Designing a nanobody against a YdhG-like protein

The target is a YdhG-like domain-containing protein from Bacteroidota, possibly one domain of a longer chain. Its site is mostly helical and mixes nonpolar side chains with charged ones. All structures and binding outcomes here are inferred by computation, not observed in experiments.

Target sequence: MMQKSESGTATTIDGYIAMQPAAFRDTLSSLRELIISTVPEAEEKISYQVPVFKYHYSLVGMGVSKKYCSFYVMSPSIIKDLKEELKGIQVSGSTIHFRPQQALPEALIRKIVMLRKAENELRFHLKKS

Starting nanobody: QVQLVESGGGLVQAGDSLRLSCAASGRTLDEYIIAWFRQAPGKEREFVAAILWISGGTYYADSVRGRFTISKDNAKNTVNLRMNSLKSEDTAIYYCAALNVLNGGSFLREEDYAYWGQGTQVTVSS

Structure prediction before any mutation:
Amino acid sequence: MMQKSESGTATTIDGYIAMQPAAFRDTLSSLRELIISTVPEAEEKISYQVPVFKYHYSLVGMGVSKKYCSFYVMSPSIIKDLKEELKGIQVSGSTIHFRPQQALPEALIRKIVMLRKAENELRFHLKKS
Amino acid sequence: QVQLVESGGGLVQAGDSLRLSCAASGRTLDEYIIAWFRQAPGKEREFVAAILWISGGTYYADSVRGRFTISKDNAKNTVNLRMNSLKSEDTAIYYCAALNVLNGGSFLREEDYAYWGQGTQVTVSS
């Protein structure tokens, strides 16, 4: 049985992962490590009750759905243009889903995170001008 | 690995429009930012505009914002720079360059671009 925080929500990513069923924890930790090792400048946060990583703006996120460890890409255009590389991977909208024992496609995840970083950089400099 | 060839330069009068093209070959561009830089006589090369291929996101230097438009053509594997309301200070050699986003770096820094075209001259007479 998962133990909730004092308010029923996690306030840190470590706390979020600890609240999930044991079967999901290793995959969530691996996904977190891939994201942060790809963009070490990213800030880790809980937003809307899920882990979100920020680099100027929201970069990517992660969470748990019923059967899945979910990776929130937050870019419909990236999902559309990577359609061929995503064949055989469960996708809903801008979210990629992994089963807990599924090997993570590390190169693809790093590629997505770097592309999201580039999108955020272009937006950030546009607003500053 | 990526070859870039610029075209479309020439001599025009102030107020005219001109369209530059950058044809890319060798690789797909889905990991790349393609940018235009320019170098006026006696000056350092400066950033003009960039496009992130996969999303179509763009950025412009302040000196050209509102006058220049960078765009892509997926079918032709080209990046275009439409230059409107040209001024004498736009006279320069224009270079197309490619940055692989997977290697990191900043799209504003010319030293982070690994691939460069040979350039095309744009001359704007008053």

Numbering runs sequentially along each chain, without an antibody scheme. Each candidate carries one nanobody mutation and is compared with the reference, the best design so far.

Q: What does L108S do in CDR3?

A: It is predicted to be harmful. Leu108 only grazes target His125, and serine makes no lasting target contact. The binder's Tyr59 also loses target Leu126, so the leucine may help support its surroundings.

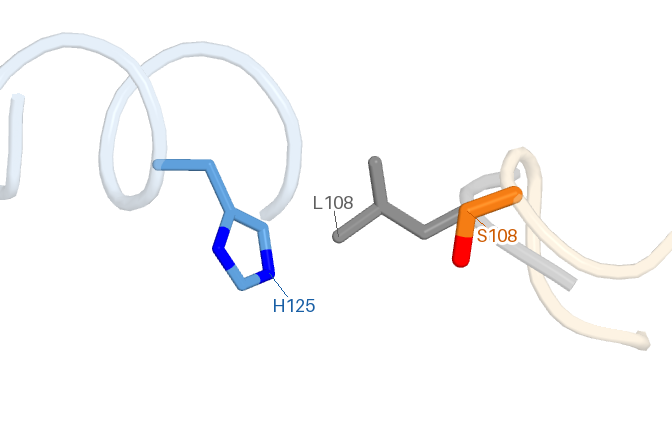
L108S beside target His125, with the old side chain gray, the new one orange and target residues blue. In every panel, a dashed line is a polar contact in that particular model; the description keeps to bonds found in a majority of the models.

Q: How does T58I fare in CDR2?

A: It ranks about level and is not kept. Thr58 brushes target Leu122, while isoleucine brushes Leu126. Neither engages much, which may explain why the added nonpolar surface makes little difference.

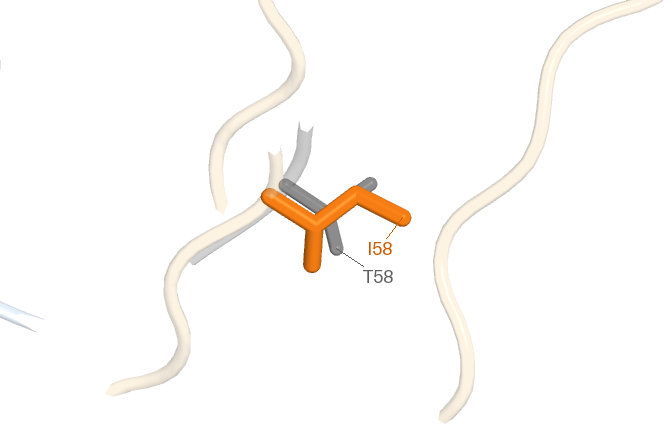
T58I, with no target residue near enough to be drawn.

Q: What happens with F107M in CDR3?

A: The candidate scores far below the reference. Phe107 rests against target Leu122 and His125, but with methionine the complex cannot be modelled reliably. A flexible chain probably replaces a flat, rigid ring poorly here.

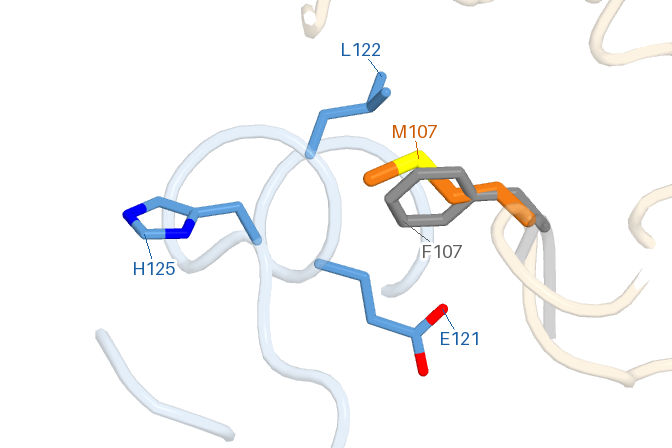
F107M with target Glu121, Leu122 and His125.

Q: And L102M, also in CDR3?

A: The modelled interaction gets stronger, and this candidate becomes the reference. Both residues lie against target Lys111 and Met114, so the contacts alone do not explain the gain. Unbranched methionine may settle more easily along those long side chains.

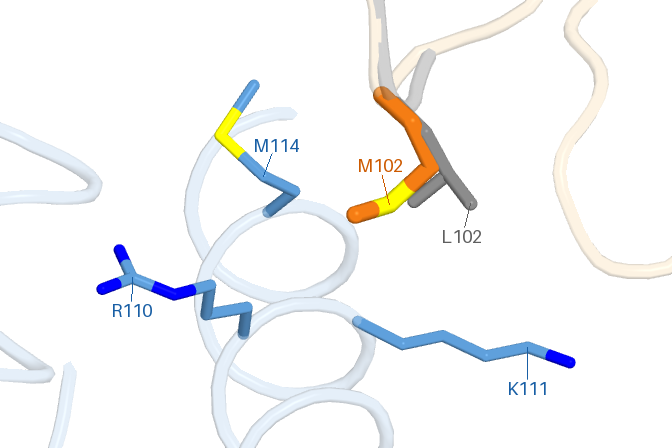
L102M with target Arg110, Lys111 and Met114.

Q: What follows from L52A in CDR2?

A: The candidate is predicted to bind far worse. Leu52 covers target Ala118, Glu119 and Leu122, and the alanine version has no dependable placement. A lone methyl group likely leaves a gap against the helix.

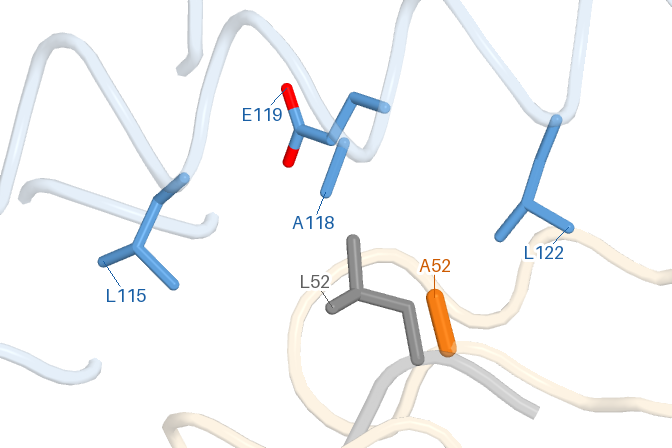
L52A with target Leu115, Ala118, Glu119 and Leu122.

Q: How does Y59I compare, in the same loop?

A: It is predicted to be harmless but no better, so the reference stays. Tyr59 touches target His125 and Leu126, whereas isoleucine keeps only His125, and the binder's Leu52 loses target Leu122. The aromatic ring appears dispensable.

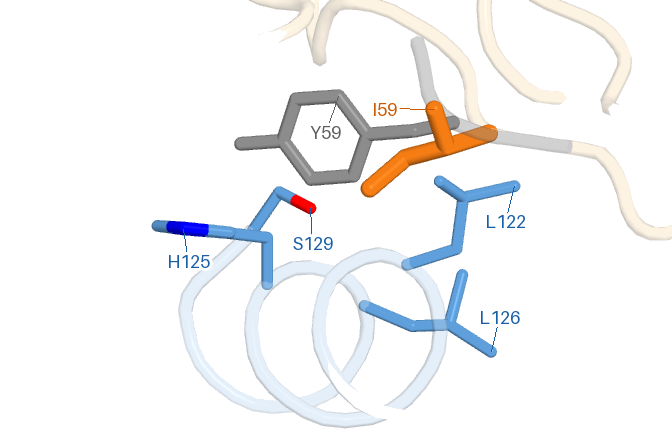
Y59I with target Leu122, His125, Leu126 and Ser129.

Q: What is the effect of I54E in CDR2?

A: It ranks far lower. Ile54 nestles among target Ile78, Asp81, Leu82 and Leu115, and glutamate leaves the binding arrangement uncertain. Burying a negative charge in this largely greasy patch, beside an aspartate, is probably costly.

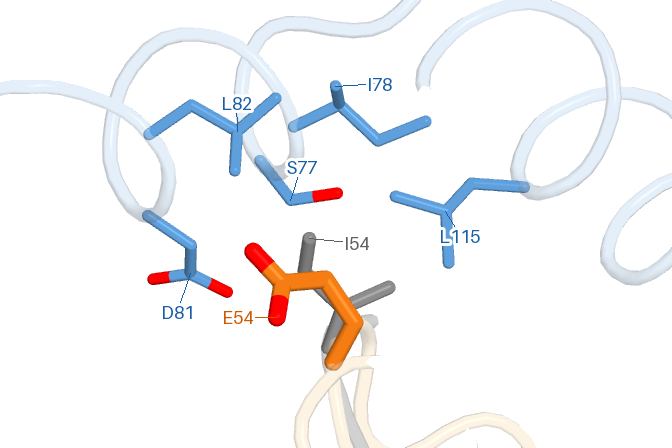
I54E with target Ile78, Asp81, Leu82 and Leu115.

Q: Where does V101T, in CDR3, rank?

A: Far below the reference. Val101 meets target Met114, Leu115 and Ala118, while threonine retains only Ala118. The two side chains have nearly the same shape, which suggests that a hydroxyl in place of a methyl suits this nonpolar spot poorly.

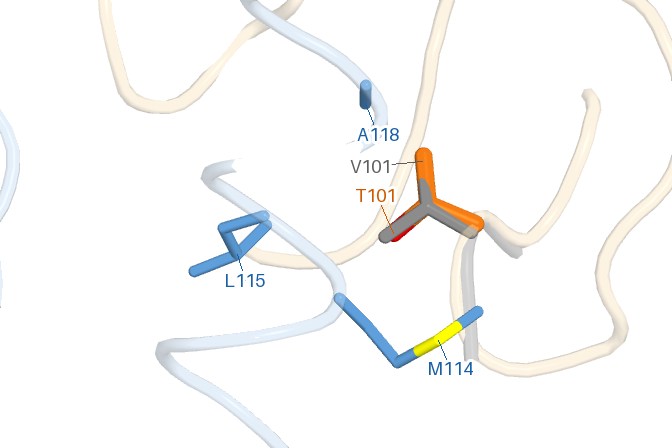
V101T with target Met114, Leu115 and Ala118.

Q: What about M102E at the next position?

A: It is predicted to be very harmful. Met102 lies along target Lys111 and Met114, and glutamate yields no trustworthy complex. Although it could in principle pair with the lysine, the position seems to need nonpolar contact, which both leucine and methionine supply.

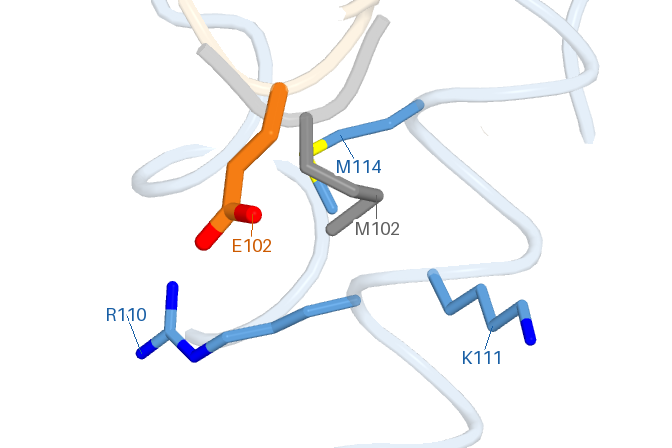
M102E with target Arg110, Lys111 and Met114.

Q: How does Y59W do in CDR2?

A: The modelled interaction gets much weaker. Tryptophan keeps tyrosine's contacts with target His125 and Leu126 and adds Ser129, so lost contacts there are not the explanation. Its bulk may fit awkwardly: touching more residues need not improve a design.

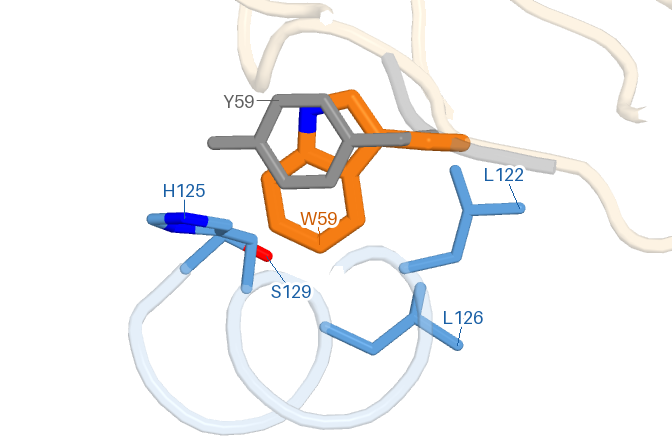
Y59W with target His125, Leu126 and Ser129.

Q: What does V101F bring to CDR3?

A: This candidate scores far below the reference. Valine sits against target Met114, Leu115 and Ala118, but no convincing complex emerges with phenylalanine. Being nonpolar is apparently not enough, and the ring may not fit where valine does.

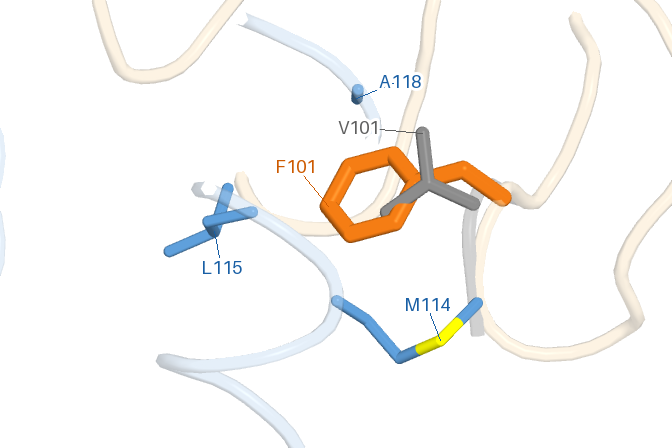
V101F with target Met114, Leu115 and Ala118.

Q: How does F107W compare in CDR3?

A: It ranks lower. Tryptophan contacts target Leu122 and His125 just as phenylalanine does, so the partners do not account for the drop. Given the larger loss with methionine, the position seems to prefer a ring, ideally of phenylalanine's size.

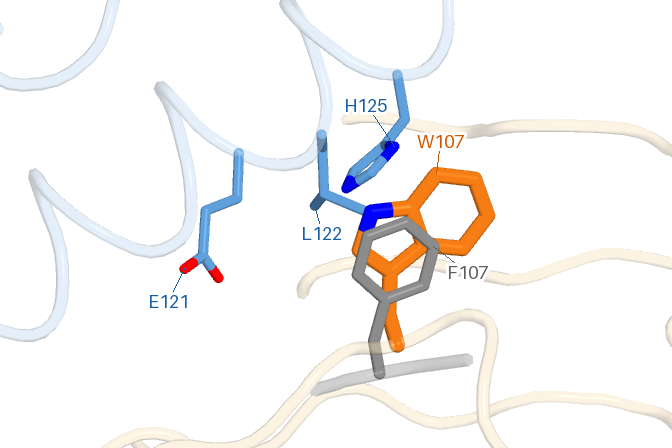
F107W with target Glu121, Leu122 and His125.

Q: What comes of Y59T in CDR2?

A: The candidate is predicted to bind far better and becomes the reference. Threonine keeps tyrosine's contacts with target His125 and Leu126, adds Leu122, and hydrogen-bonds to His125 and the Leu126 backbone. In the binder's framework, Asp62 gains a hydrogen bond to target Ser129, and Arg65 now touches Leu126 and bonds to its backbone. The binder's Leu52 loses target Leu122. Since isoleucine brings no gain and tryptophan a loss, a short side chain with a hydroxyl probably lets this edge close up.

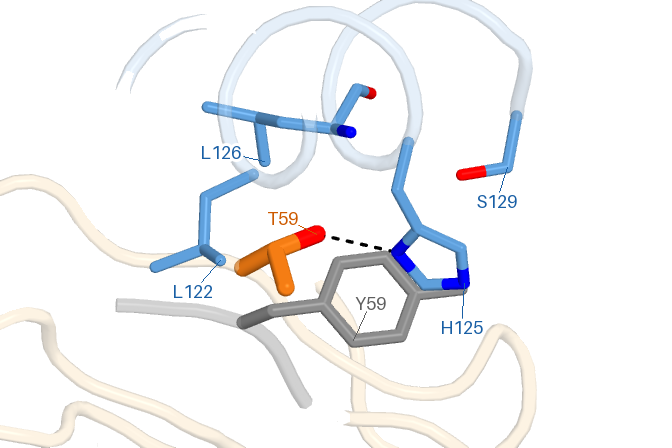
Y59T with target Leu122, His125, Leu126 and Ser129.

Q: What does V101Y do in CDR3?

A: The modelled interaction gets weaker. In this reference, Val101 touches target Leu115 and Ala118. Tyrosine keeps Ala118, reaches Met114 and Lys117, and hydrogen-bonds to Glu121, but gives up Leu115. The new contacts apparently do not make up for valine's compact fit.

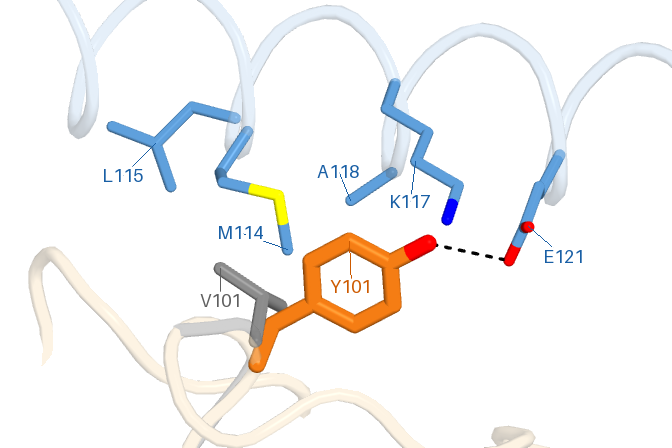
V101Y with target Met114, Leu115, Lys117, Ala118 and Glu121.

Q: How does S55G fare in CDR2?

A: It is predicted to be helpful and is carried into the reference. Ser55 touches and hydrogen-bonds to target Glu119, whereas glycine bonds through its backbone to Ser77 and Asp81. The binder's framework Lys72 gains a salt bridge to Asp81, Leu52 gains target Leu115, and Val101 regains Met114, though binder Glu31 loses its salt bridge to Lys111. Glycine's flexibility and lack of a side chain may let the loop reseat.

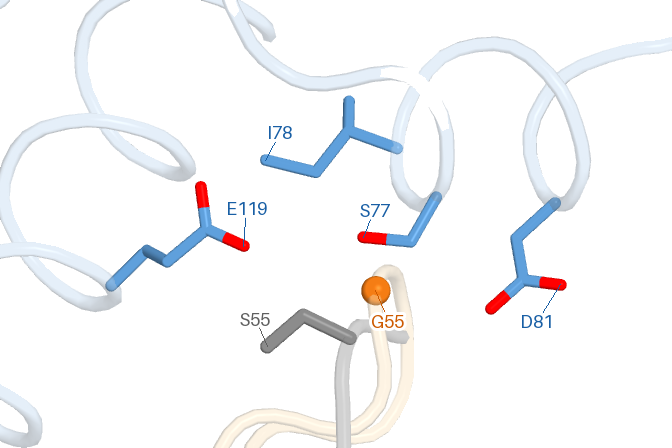
S55G with target Ser77, Ile78, Asp81 and Glu119.

Q: What is the effect of T58H in CDR2?

A: The ranking is essentially unchanged, and the reference stays. Threonine and histidine both only skim target Leu122 and Leu126. As with isoleucine, this peripheral side chain seems to matter little.

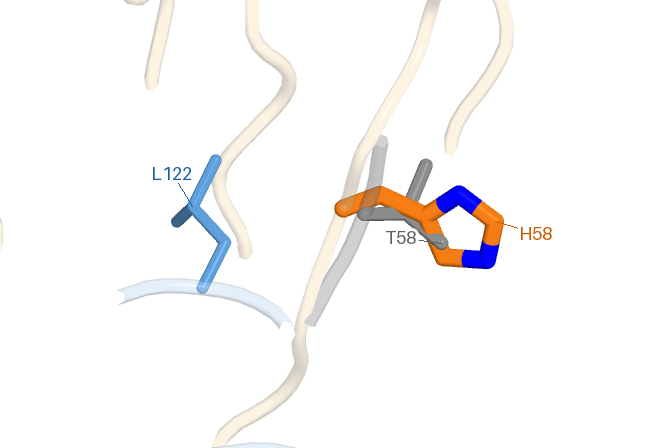
T58H near target Leu122.

The best design combines L102M, Y59T and S55G. It ranks far higher than the starting nanobody, and its interface is predicted with confidence.

Final nanobody: QVQLVESGGGLVQAGDSLRLSCAASGRTLDEYIIAWFRQAPGKEREFVAAILWIGGGTTYADSVRGRFTISKDNAKNTVNLRMNSLKSEDTAIYYCAALNVMNGGSFLREEDYAYWGQGTQVTVSS

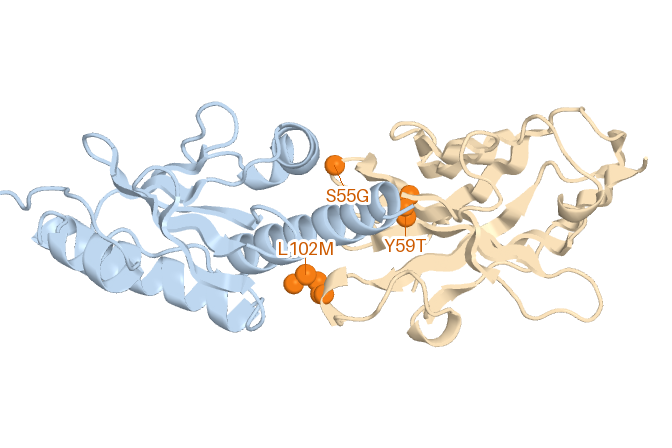
The final complex, with the target pale blue, the binder pale orange and side chains that differ from the start as orange spheres.

Against this target, the predictions favor a closely fitted nonpolar core. Binder Ile54 fills the patch of Ile78, Leu82 and Leu115, Leu52 and compact Val101 cover the area around Ala118, and Met102 follows Lys111 and Met114. Phe107 supplies a ring against Leu122 and His125, with Leu108 alongside.

At the edges, they favor small residues that hydrogen-bond: binder Thr59 at His125 and Leu126, and the Gly55 backbone at Ser77 and Asp81. The binder's Asp30, Asp62, Arg65 and Lys72 add polar contacts, though none is tested by mutation, and position 58 tolerates both replacements tried. The changes to avoid are negative charge at 54 or 102, a hydroxyl or ring at 101, shrinking 52 or 108, methionine at 107, and tryptophan at 59 or 107.